Scientist: The target is the uncharacterized protein ssl0461 from Synechocystis sp.

Target sequence: MSCRRLSTSGVLSMSVQNLSKQDVAALTAEDVAQLAQRLENDDYTDAFEGLRDWHLLRAIAFQREDLAEPYLYLLDNETYDEA

Starting minibinder: PSLRERLRARREELLEAFRRLIEERGYDPELVEEFRNILIRGEGSPYEYAERLARKYPEIREEARRYAEAAAYLMNKLRRQ

Computed backbone of the complex, before any changes:
């Protein structure tokens, strides 16, 4: 499957500043639910794909907290080494 | 395979990719062992390690950051298992 999103996805995985306000404003609750499902199940082929989605969810949480609120548990990176 | 098994495989893949980077650049192979200890055993911060690496090898600064972020991502996911 040829995916034109490859260049956009690469941009989104680099930093929060690369995510445009227009891209975030266009997101729906369904878009974020699908993103969260991928993160929850590790539906990826390598860690960099997962990292890209993690950064995307973090950017959404910053700009559209209403959409990200049910999934903030997926961003708890700072409690990392508790076990 | 289980989620945990998949995540451990991702960890091995990340370590192998880092090893190839270090070998291709001709850097000290001990860098790979240090990364392994952080990634697998939690012996230090991947972000602090990447900063040290970027200071010594500025040409890989962006790459070093990506590896640290991927490591932190995997370490956090495996903690939740």
């Amino acid at each position: 499957m040829s995916c034109r999103r490859l260049s956009t996805s690469g941009v989104l995985s680099m930093s929060v500043q690369n995510l445009s306000k227009q891209d975030v404003a266009a997101l729906t609750a369904e878009d974020v639910a699908q993103l969260a499902q991928r993160l929850e199940n590790d539906d990826y082929t390598d860690a960099f794909e997962g990292l890209r989605d993690w950064h995307l969810l973090r950017a959404i949480a910053f700009q559209r907290e209403d959409l990200a609120e049910p999934y903030l548990y997926l961003l708890d990176n700072e409690t990392y080494d508790e076990a | 395979p289980s989620l945990r098994e998949r995540l451990r495989a991702r960890r091995e893949e990340l370590l192998e990719a880092f090893r190839r980077l270090i070998e291709e650049r001709g850097y000290d192979p001990e860098l790979v062992e240090e990364f392994r200890n952080i990634l697998i055993r939690g012996e230090g911060s991947p972000y602090e390690y990447a900063e040290r690496l970027a200071r010594k090898y500025p040409e890989i600064r962006e790459e070093a950051r990506r590896y640290a972020e991927a490591a932190a991502y995997l370490m956090n996911k495996l903690r939740r298992q």

Colleague: All structures and binding outcomes here are computed predictions, with no experiment behind them.

Scientist: True or false: I22→L/Y47→F/N76→A makes the starting design a weaker binder.

Colleague: False, it is predicted to bind more strongly and becomes the working design. Binder Y47 only grazes target N77, whereas the more hydrophobic F47, on helix 3, lies against target T79, Y80 and A83. On helix 4, A76 keeps the asparagine's contact with target N77, while position 22, on helix 1, stays outside the interface. No single mutation can be credited.

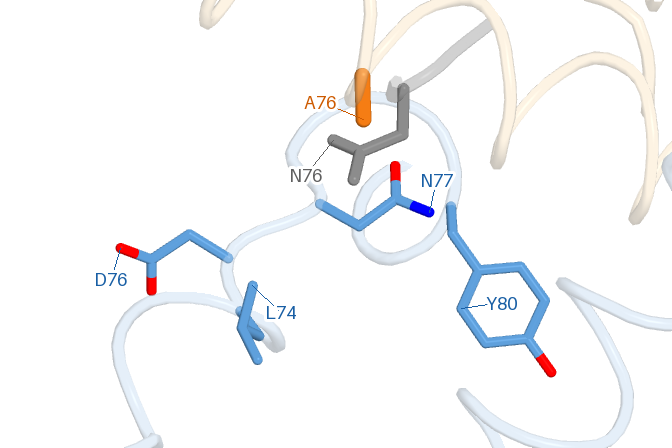
Binder N76→A is shown near target L74, D76, N77 and Y80, with the old side chain gray, the new one orange and target residues blue. Throughout, dashed lines are the polar contacts of just the one model drawn; the text goes by what most predictions agree on, which may be fewer bonds.

Scientist: Does F47→Y/K77→R make this a weaker binder?

Colleague: No, a stronger one in the prediction, and both mutations carry forward. The restored Y47 has no lasting target contact. R77, on helix 4, hydrogen-bonds to the backbone of target L39 just as lysine does. Meanwhile, binder R6 and R10 gain hydrogen bonds to the backbone of target D42 and T45, respectively, so the benefit may come from a better-seated helix 1.

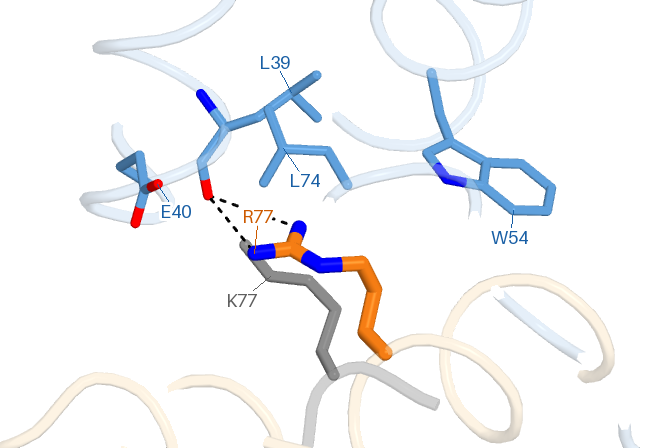
Binder K77→R appears with target L39, E40, W54 and L74.

Scientist: Does A76→H undermine what the working design does well?

Colleague: Yes, predicted binding falls, so A76 stays. Both side chains touch target W54, and histidine adds a hydrogen bond to the backbone of target L75. However, binder L3 leaves target E40 and D42, and binder R6 loses its bond to the D42 backbone. Accommodating the ring may cost more on helix 1 than it earns locally.

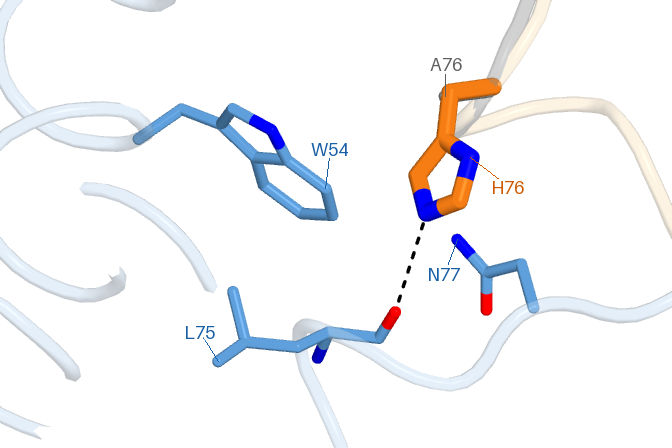
Binder A76→H is shown near target W54, L75 and N77, with the old binder overlaid on the new pose.

Scientist: True or false: R11→Q weakens binding.

Colleague: False; predicted binding barely shifts, and the working design keeps R11. Neither side chain at this helix 1 position engages the target steadily, which probably explains why the charge is dispensable.

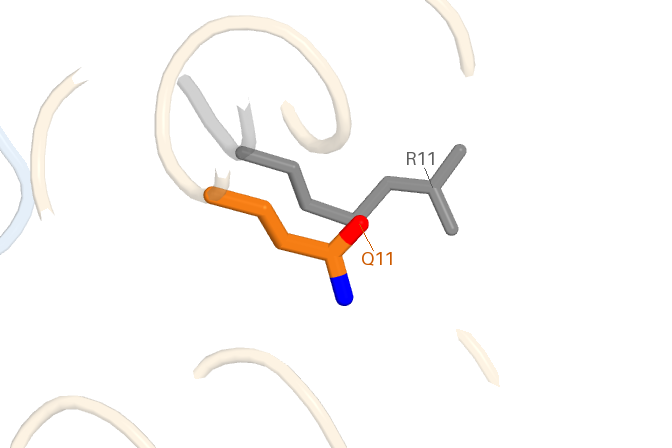
Binder R11→Q is shown with no target residue close enough to draw.

Scientist: Does L74→V/R79→H make this a weaker binder?

Colleague: Yes, it is predicted to be weaker, and neither helix 4 mutation is kept. Binder L74 rests on target A47, which the shorter valine hardly reaches. At binder position 79, histidine trades contact with target T79 for Y80 and D81, hydrogen-bonding to the latter. Lost hydrophobic packing may outweigh that bond, though the two effects cannot be separated.

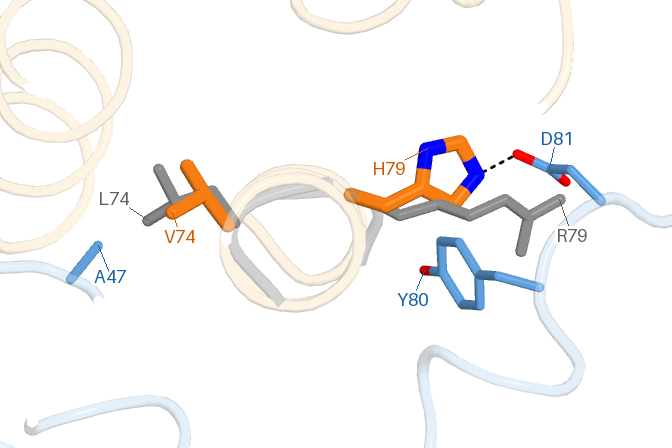
Binder L74→V/R79→H appears with target A47, Y80 and D81, the old binder superimposed on the new pose.

Scientist: Does L3→H/R79→T undermine the working design?

Colleague: Yes, predicted binding drops sharply, and the mutant is set aside. In the working design, L3 on helix 1 touches target E40 and D42, and R79 touches target T79. Changing both may loosen two separate parts of the interface, but the mutant cannot be placed reliably, so its contacts are unknown.

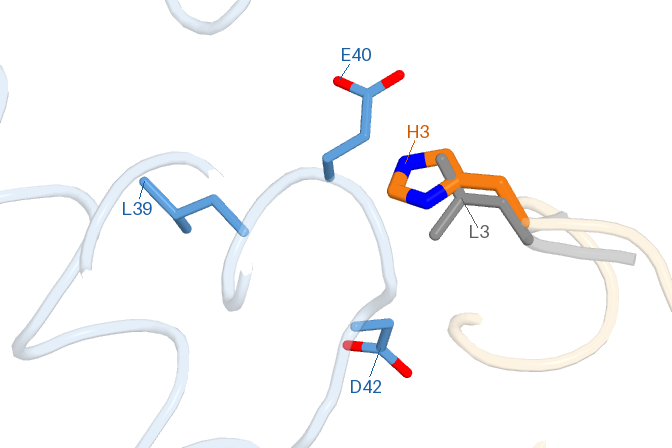
Binder L3→H is shown near target L39, E40 and D42, with the old binder overlaid on the new pose.

Scientist: True or false: A70→E/Y73→V/R79→Q weakens binding.

Colleague: True, by a wide margin in the prediction, so none is kept. On helix 4, A70 normally sits against target F48, Y73 covers target G50, L51 and W54, and R79 meets target T79. No trustworthy arrangement emerges for the mutant. Putting a charge beside a largely hydrophobic patch while removing an aromatic ring is a plausible cause.

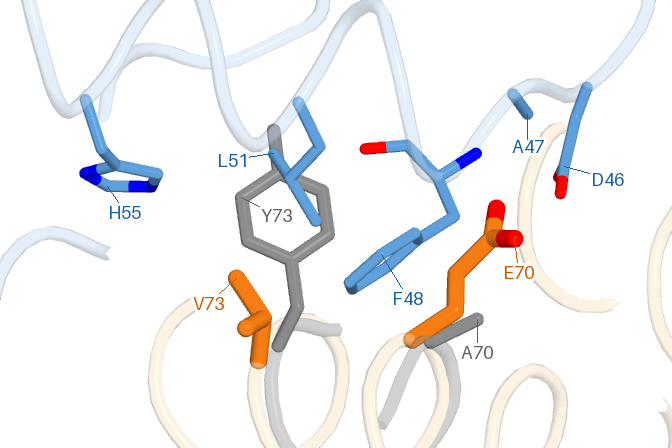
Binder A70→E/Y73→V appears with target D46, A47, F48, L51 and H55, the old binder superimposed on the new pose.

Scientist: Does A72→V make this a weaker binder?

Colleague: No, it is predicted to be stronger, and V72 joins the working design. Alanine at this helix 4 position has no steady partner, whereas valine reaches target W54. Its extra methyl groups probably help bury the tryptophan ring. Neighbouring binder Y73 also gains contact with target L39, although binder L3 loses target D42.

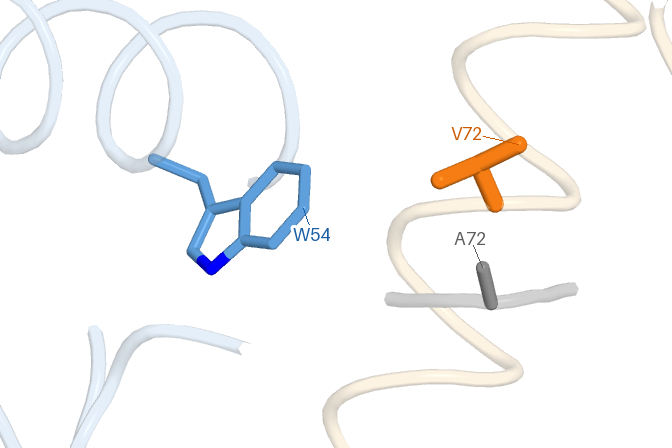
Binder A72→V is shown beside target W54.

Scientist: Does R66→E undermine what the working design does well?

Colleague: No, it keeps pace in predicted binding, and R66 stays. This helix 4 arginine leans on target F48 but lies near the positive target R52. Glutamate removes that like-charge pairing, yet only brushes F48. The electrostatic relief and the lost packing may roughly cancel.

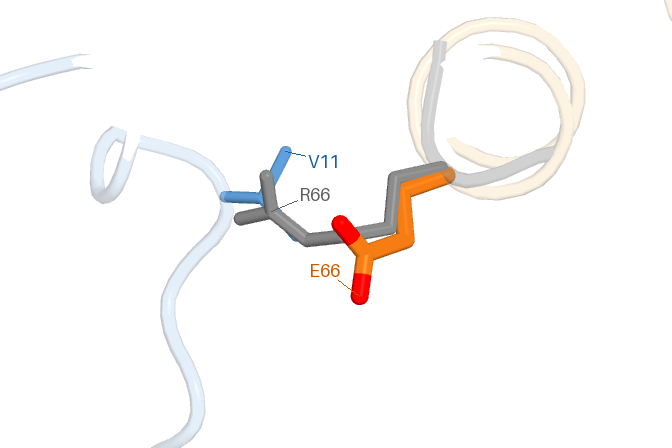
Binder R66→E appears with target V11, the old binder overlaid on the new pose.

Scientist: True or false: Y73→F weakens binding.

Colleague: True, and the predicted loss is large, so Y73 stays. Phenylalanine touches the same target residues, L39, G50, L51 and W54, and lacks only the hydroxyl, so the local contacts don't explain the drop. Farther away, binder R6 loses its salt bridge to target D42, and binder R10 its hydrogen bond to the backbone of target T45. The hydroxyl may help set how the binder sits.

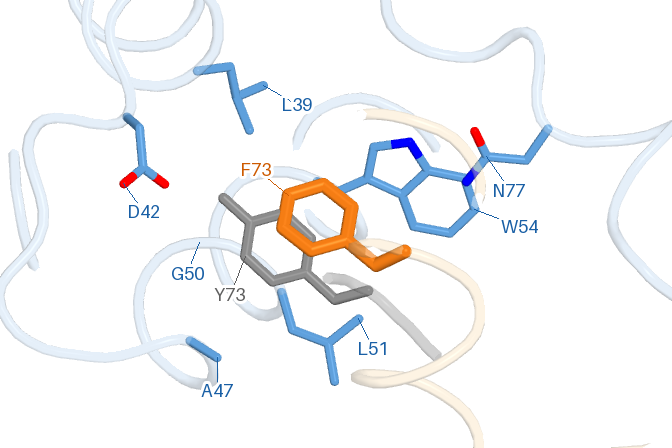
Binder Y73→F is shown among target residues including L39, G50, L51 and W54.

Scientist: Does L7→K/R10→V/L14→V make this a weaker binder?

Colleague: Yes, far weaker by prediction, and all three helix 1 mutations are dropped. Binder L7 only skims target D42, and L14 touches target F48. Binder R10 does much more: it forms a salt bridge with target D42, hydrogen-bonds to the backbone of Y44 and T45, and lies along D46 and A47. A valine side chain cannot supply those polar bonds, making R10 the main suspect, but the mutant has no dependable pose to inspect.

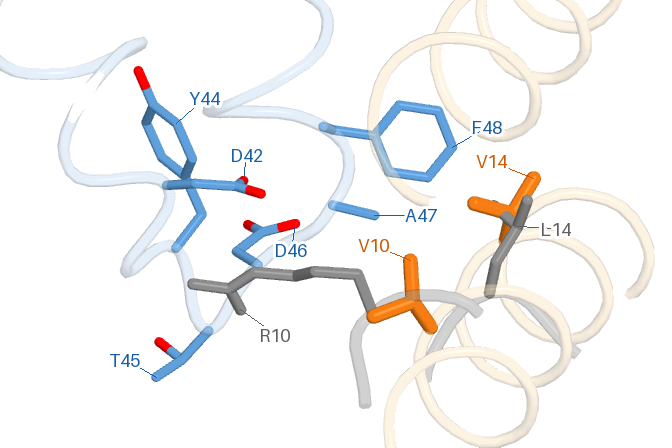
Binder R10→V/L14→V appears with target D42 and Y44 through F48.

Scientist: Does A70→L undermine the working design?

Colleague: Yes, severely in the prediction, so alanine stays. Leucine keeps the contact with target F48 and adds target A47. But binder L14 loses F48, and binder R10 loses its hold on target T45 and D46. The bigger side chain seems to act as a wedge where alanine allows a close approach.

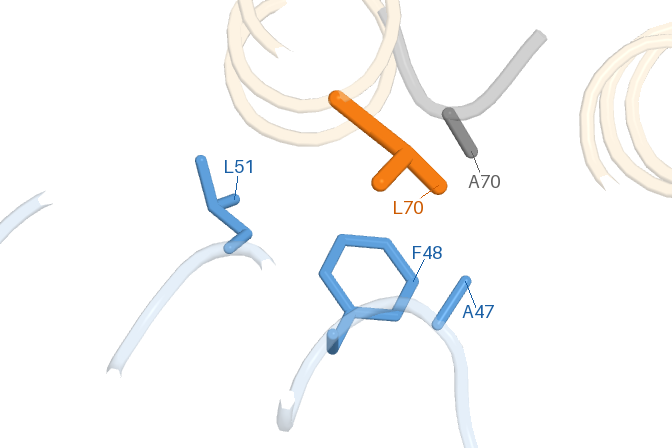
Binder A70→L is shown with target A47, F48 and L51.

Scientist: True or false: A70→L/A76→I weakens binding.

Colleague: True, computed binding is far weaker, and neither is kept. Binder A76 touches target W54 and D76, and isoleucine adds target Y80. L70 again meets target A47 and F48, the binder shifts, and its R10 and L14 lose the same contacts as before. Since A70→L alone does comparable damage, it is the likely cause.

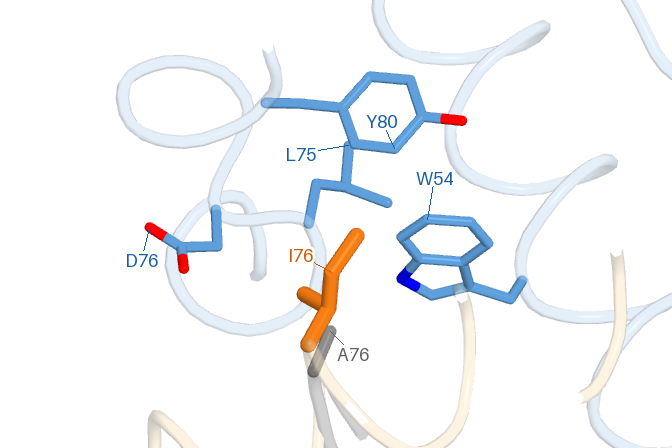
Binder A76→I appears with target W54, L75, D76 and Y80.

Scientist: Does E34→R make this a weaker binder?

Colleague: No, predicted binding is essentially unchanged, and E34 stays. Some contacts shuffle elsewhere, but neither side chain at this helix 2 position has a lasting target partner, which probably makes the charge reversal tolerable.

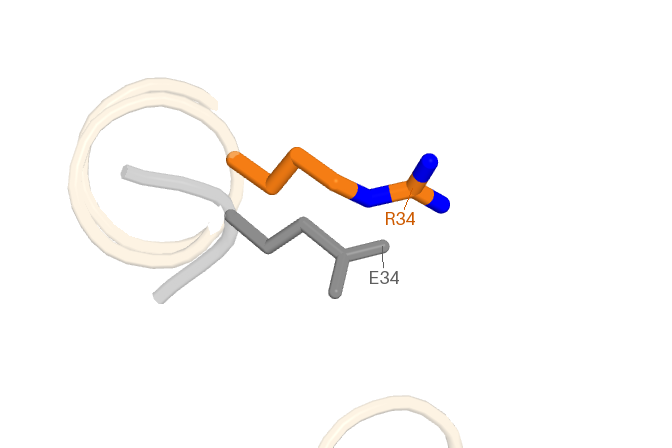
Binder E34→R is shown without target residues, as none lies close enough.

Scientist: Does L14→A/R66→L/A71→M undermine what the working design does well?

Colleague: Yes, modelled binding weakens, so the mutant is dropped. Shortening binder L14 removes its contact with target F48. L66 still touches F48, without arginine's charge near target R52, and position 71 on helix 4 stays clear of the target. Binder V72 also loses target W54. Thinner cover over these two aromatic rings may be responsible, though no mutation is isolated.

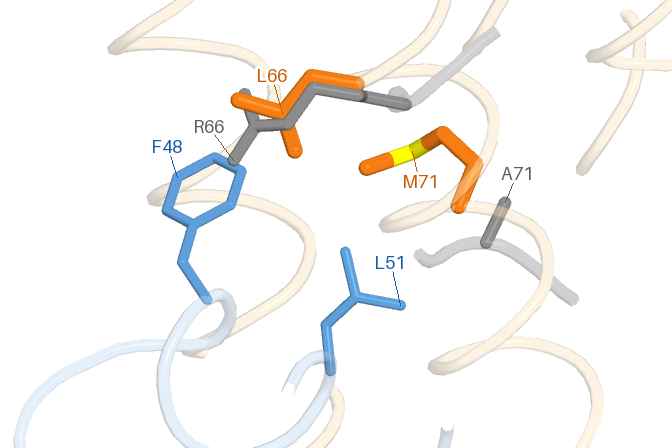
Binder R66→L/A71→M appears with target F48 and L51.

Scientist: True or false: E69→H/A70→V/R77→Y weakens binding.

Colleague: True, it is predicted to be much weaker, and the working design stands. These helix 4 mutations replace E69, which rests on target L51 and H55, enlarge A70 against target F48, and remove the arginine that bonds to the backbone of target L39. The mutant's placement is too uncertain to describe. Crowding at position 70 would fit the leucine result, but all three may contribute.

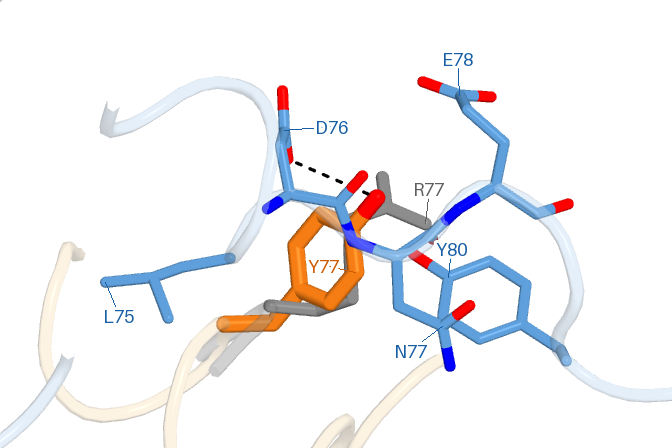
Binder R77→Y is shown with target L75 through E78 and Y80, the old binder overlaid on the new pose.

Scientist: Does A70→F make this a weaker binder?

Colleague: Yes, far weaker in the prediction, so A70 remains. Alanine fits against target F48, whereas phenylalanine yields no convincing bound arrangement. Aromatic rings often pack well together, but this spot apparently has no room for another.

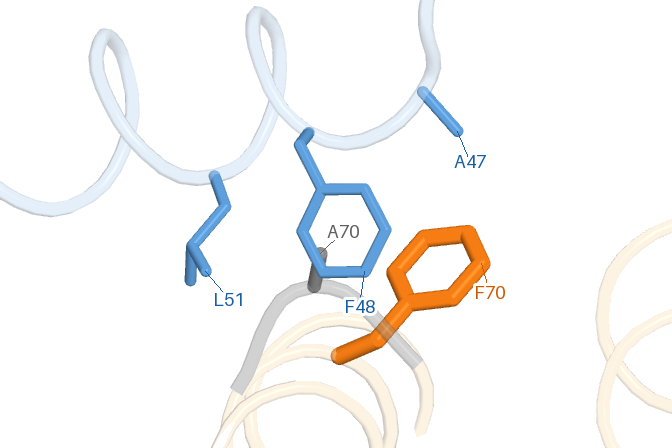
Binder A70→F appears with target A47, F48 and L51.

Scientist: Does R77→G undermine the working design?

Colleague: Probably, though the predicted loss is uncertain, and R77 stays. Glycine gives up the hydrogen bond to the backbone of target L39, and binder R79 loses its salt bridge with target D76. Glycine's flexibility might also fray the end of helix 4.

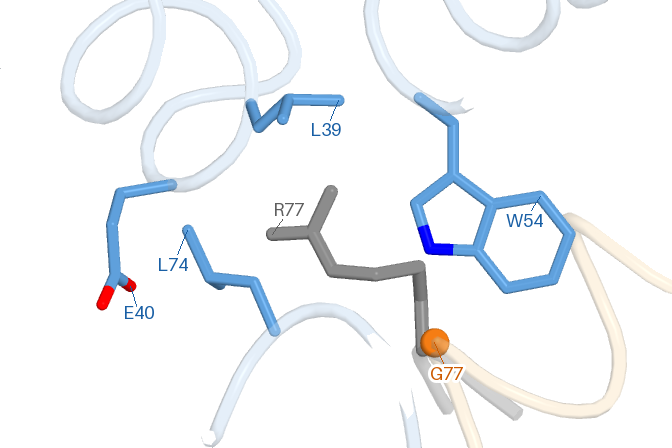
Binder R77→G is shown with target L39, E40, W54 and L74.

Scientist: True or false: R10→Y/A70→Y weakens binding.

Colleague: True, predicted binding falls steeply, and neither is kept. The new contacts cannot be read with confidence. Tyrosine cannot reproduce the salt bridge from binder R10 to target D42, and at binder position 70 it probably crowds target F48, so either mutation could be damaging.

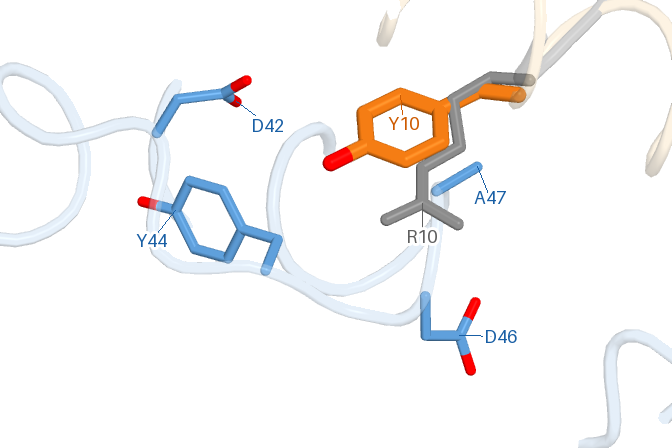
Binder R10→Y appears with target D42, Y44, D46 and A47, the old binder superimposed on the new pose.

Scientist: Which design comes out best overall?

Colleague: The one carrying I22→L/A72→V/N76→A/K77→R. It is predicted to bind far better than the start, with moderate confidence in the modelled interface.

Final sequence: PSLRERLRARREELLEAFRRLLEERGYDPELVEEFRNILIRGEGSPYEYAERLARKYPEIREEARRYAEAAVYLMARLRRQ

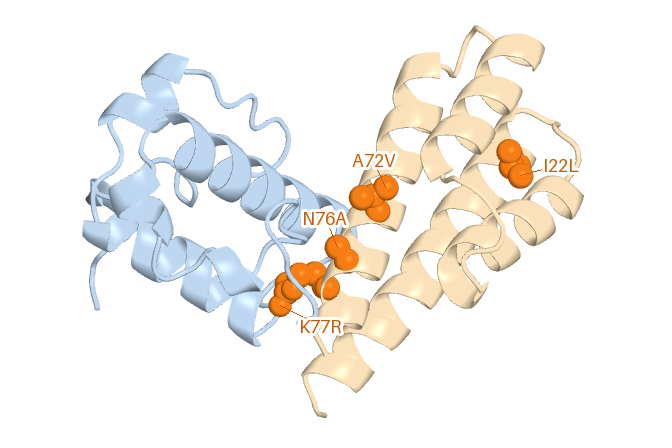
The final complex is shown with the target pale blue, the binder pale orange and side chains that differ from the start as orange spheres.

Scientist: What does this target want from a binder?

Colleague: The predictions favor polar bonds from helix 1 and close packing from helix 4. On helix 1, R6 and R10 offer long, positive side chains that pair with target D42 and the nearby backbone, while L14 covers target F48.

On helix 4, they favor alanine at 70 against target F48, valine at 72 against target W54, and tyrosine, hydroxyl included, at 73. Alanine is preferred to histidine at 76. With less certainty, they favor leucine at 74 to reach target A47, and arginine at 77 to bond with the backbone of target L39. Binder positions 11, 34 and 66 each tolerate a change of charge.

Above all, the predictions argue against enlarging binder A70, replacing Y73 or stripping helix 1 of its contacting side chains. An added contact can be a poor trade if it unseats the rest of the interface.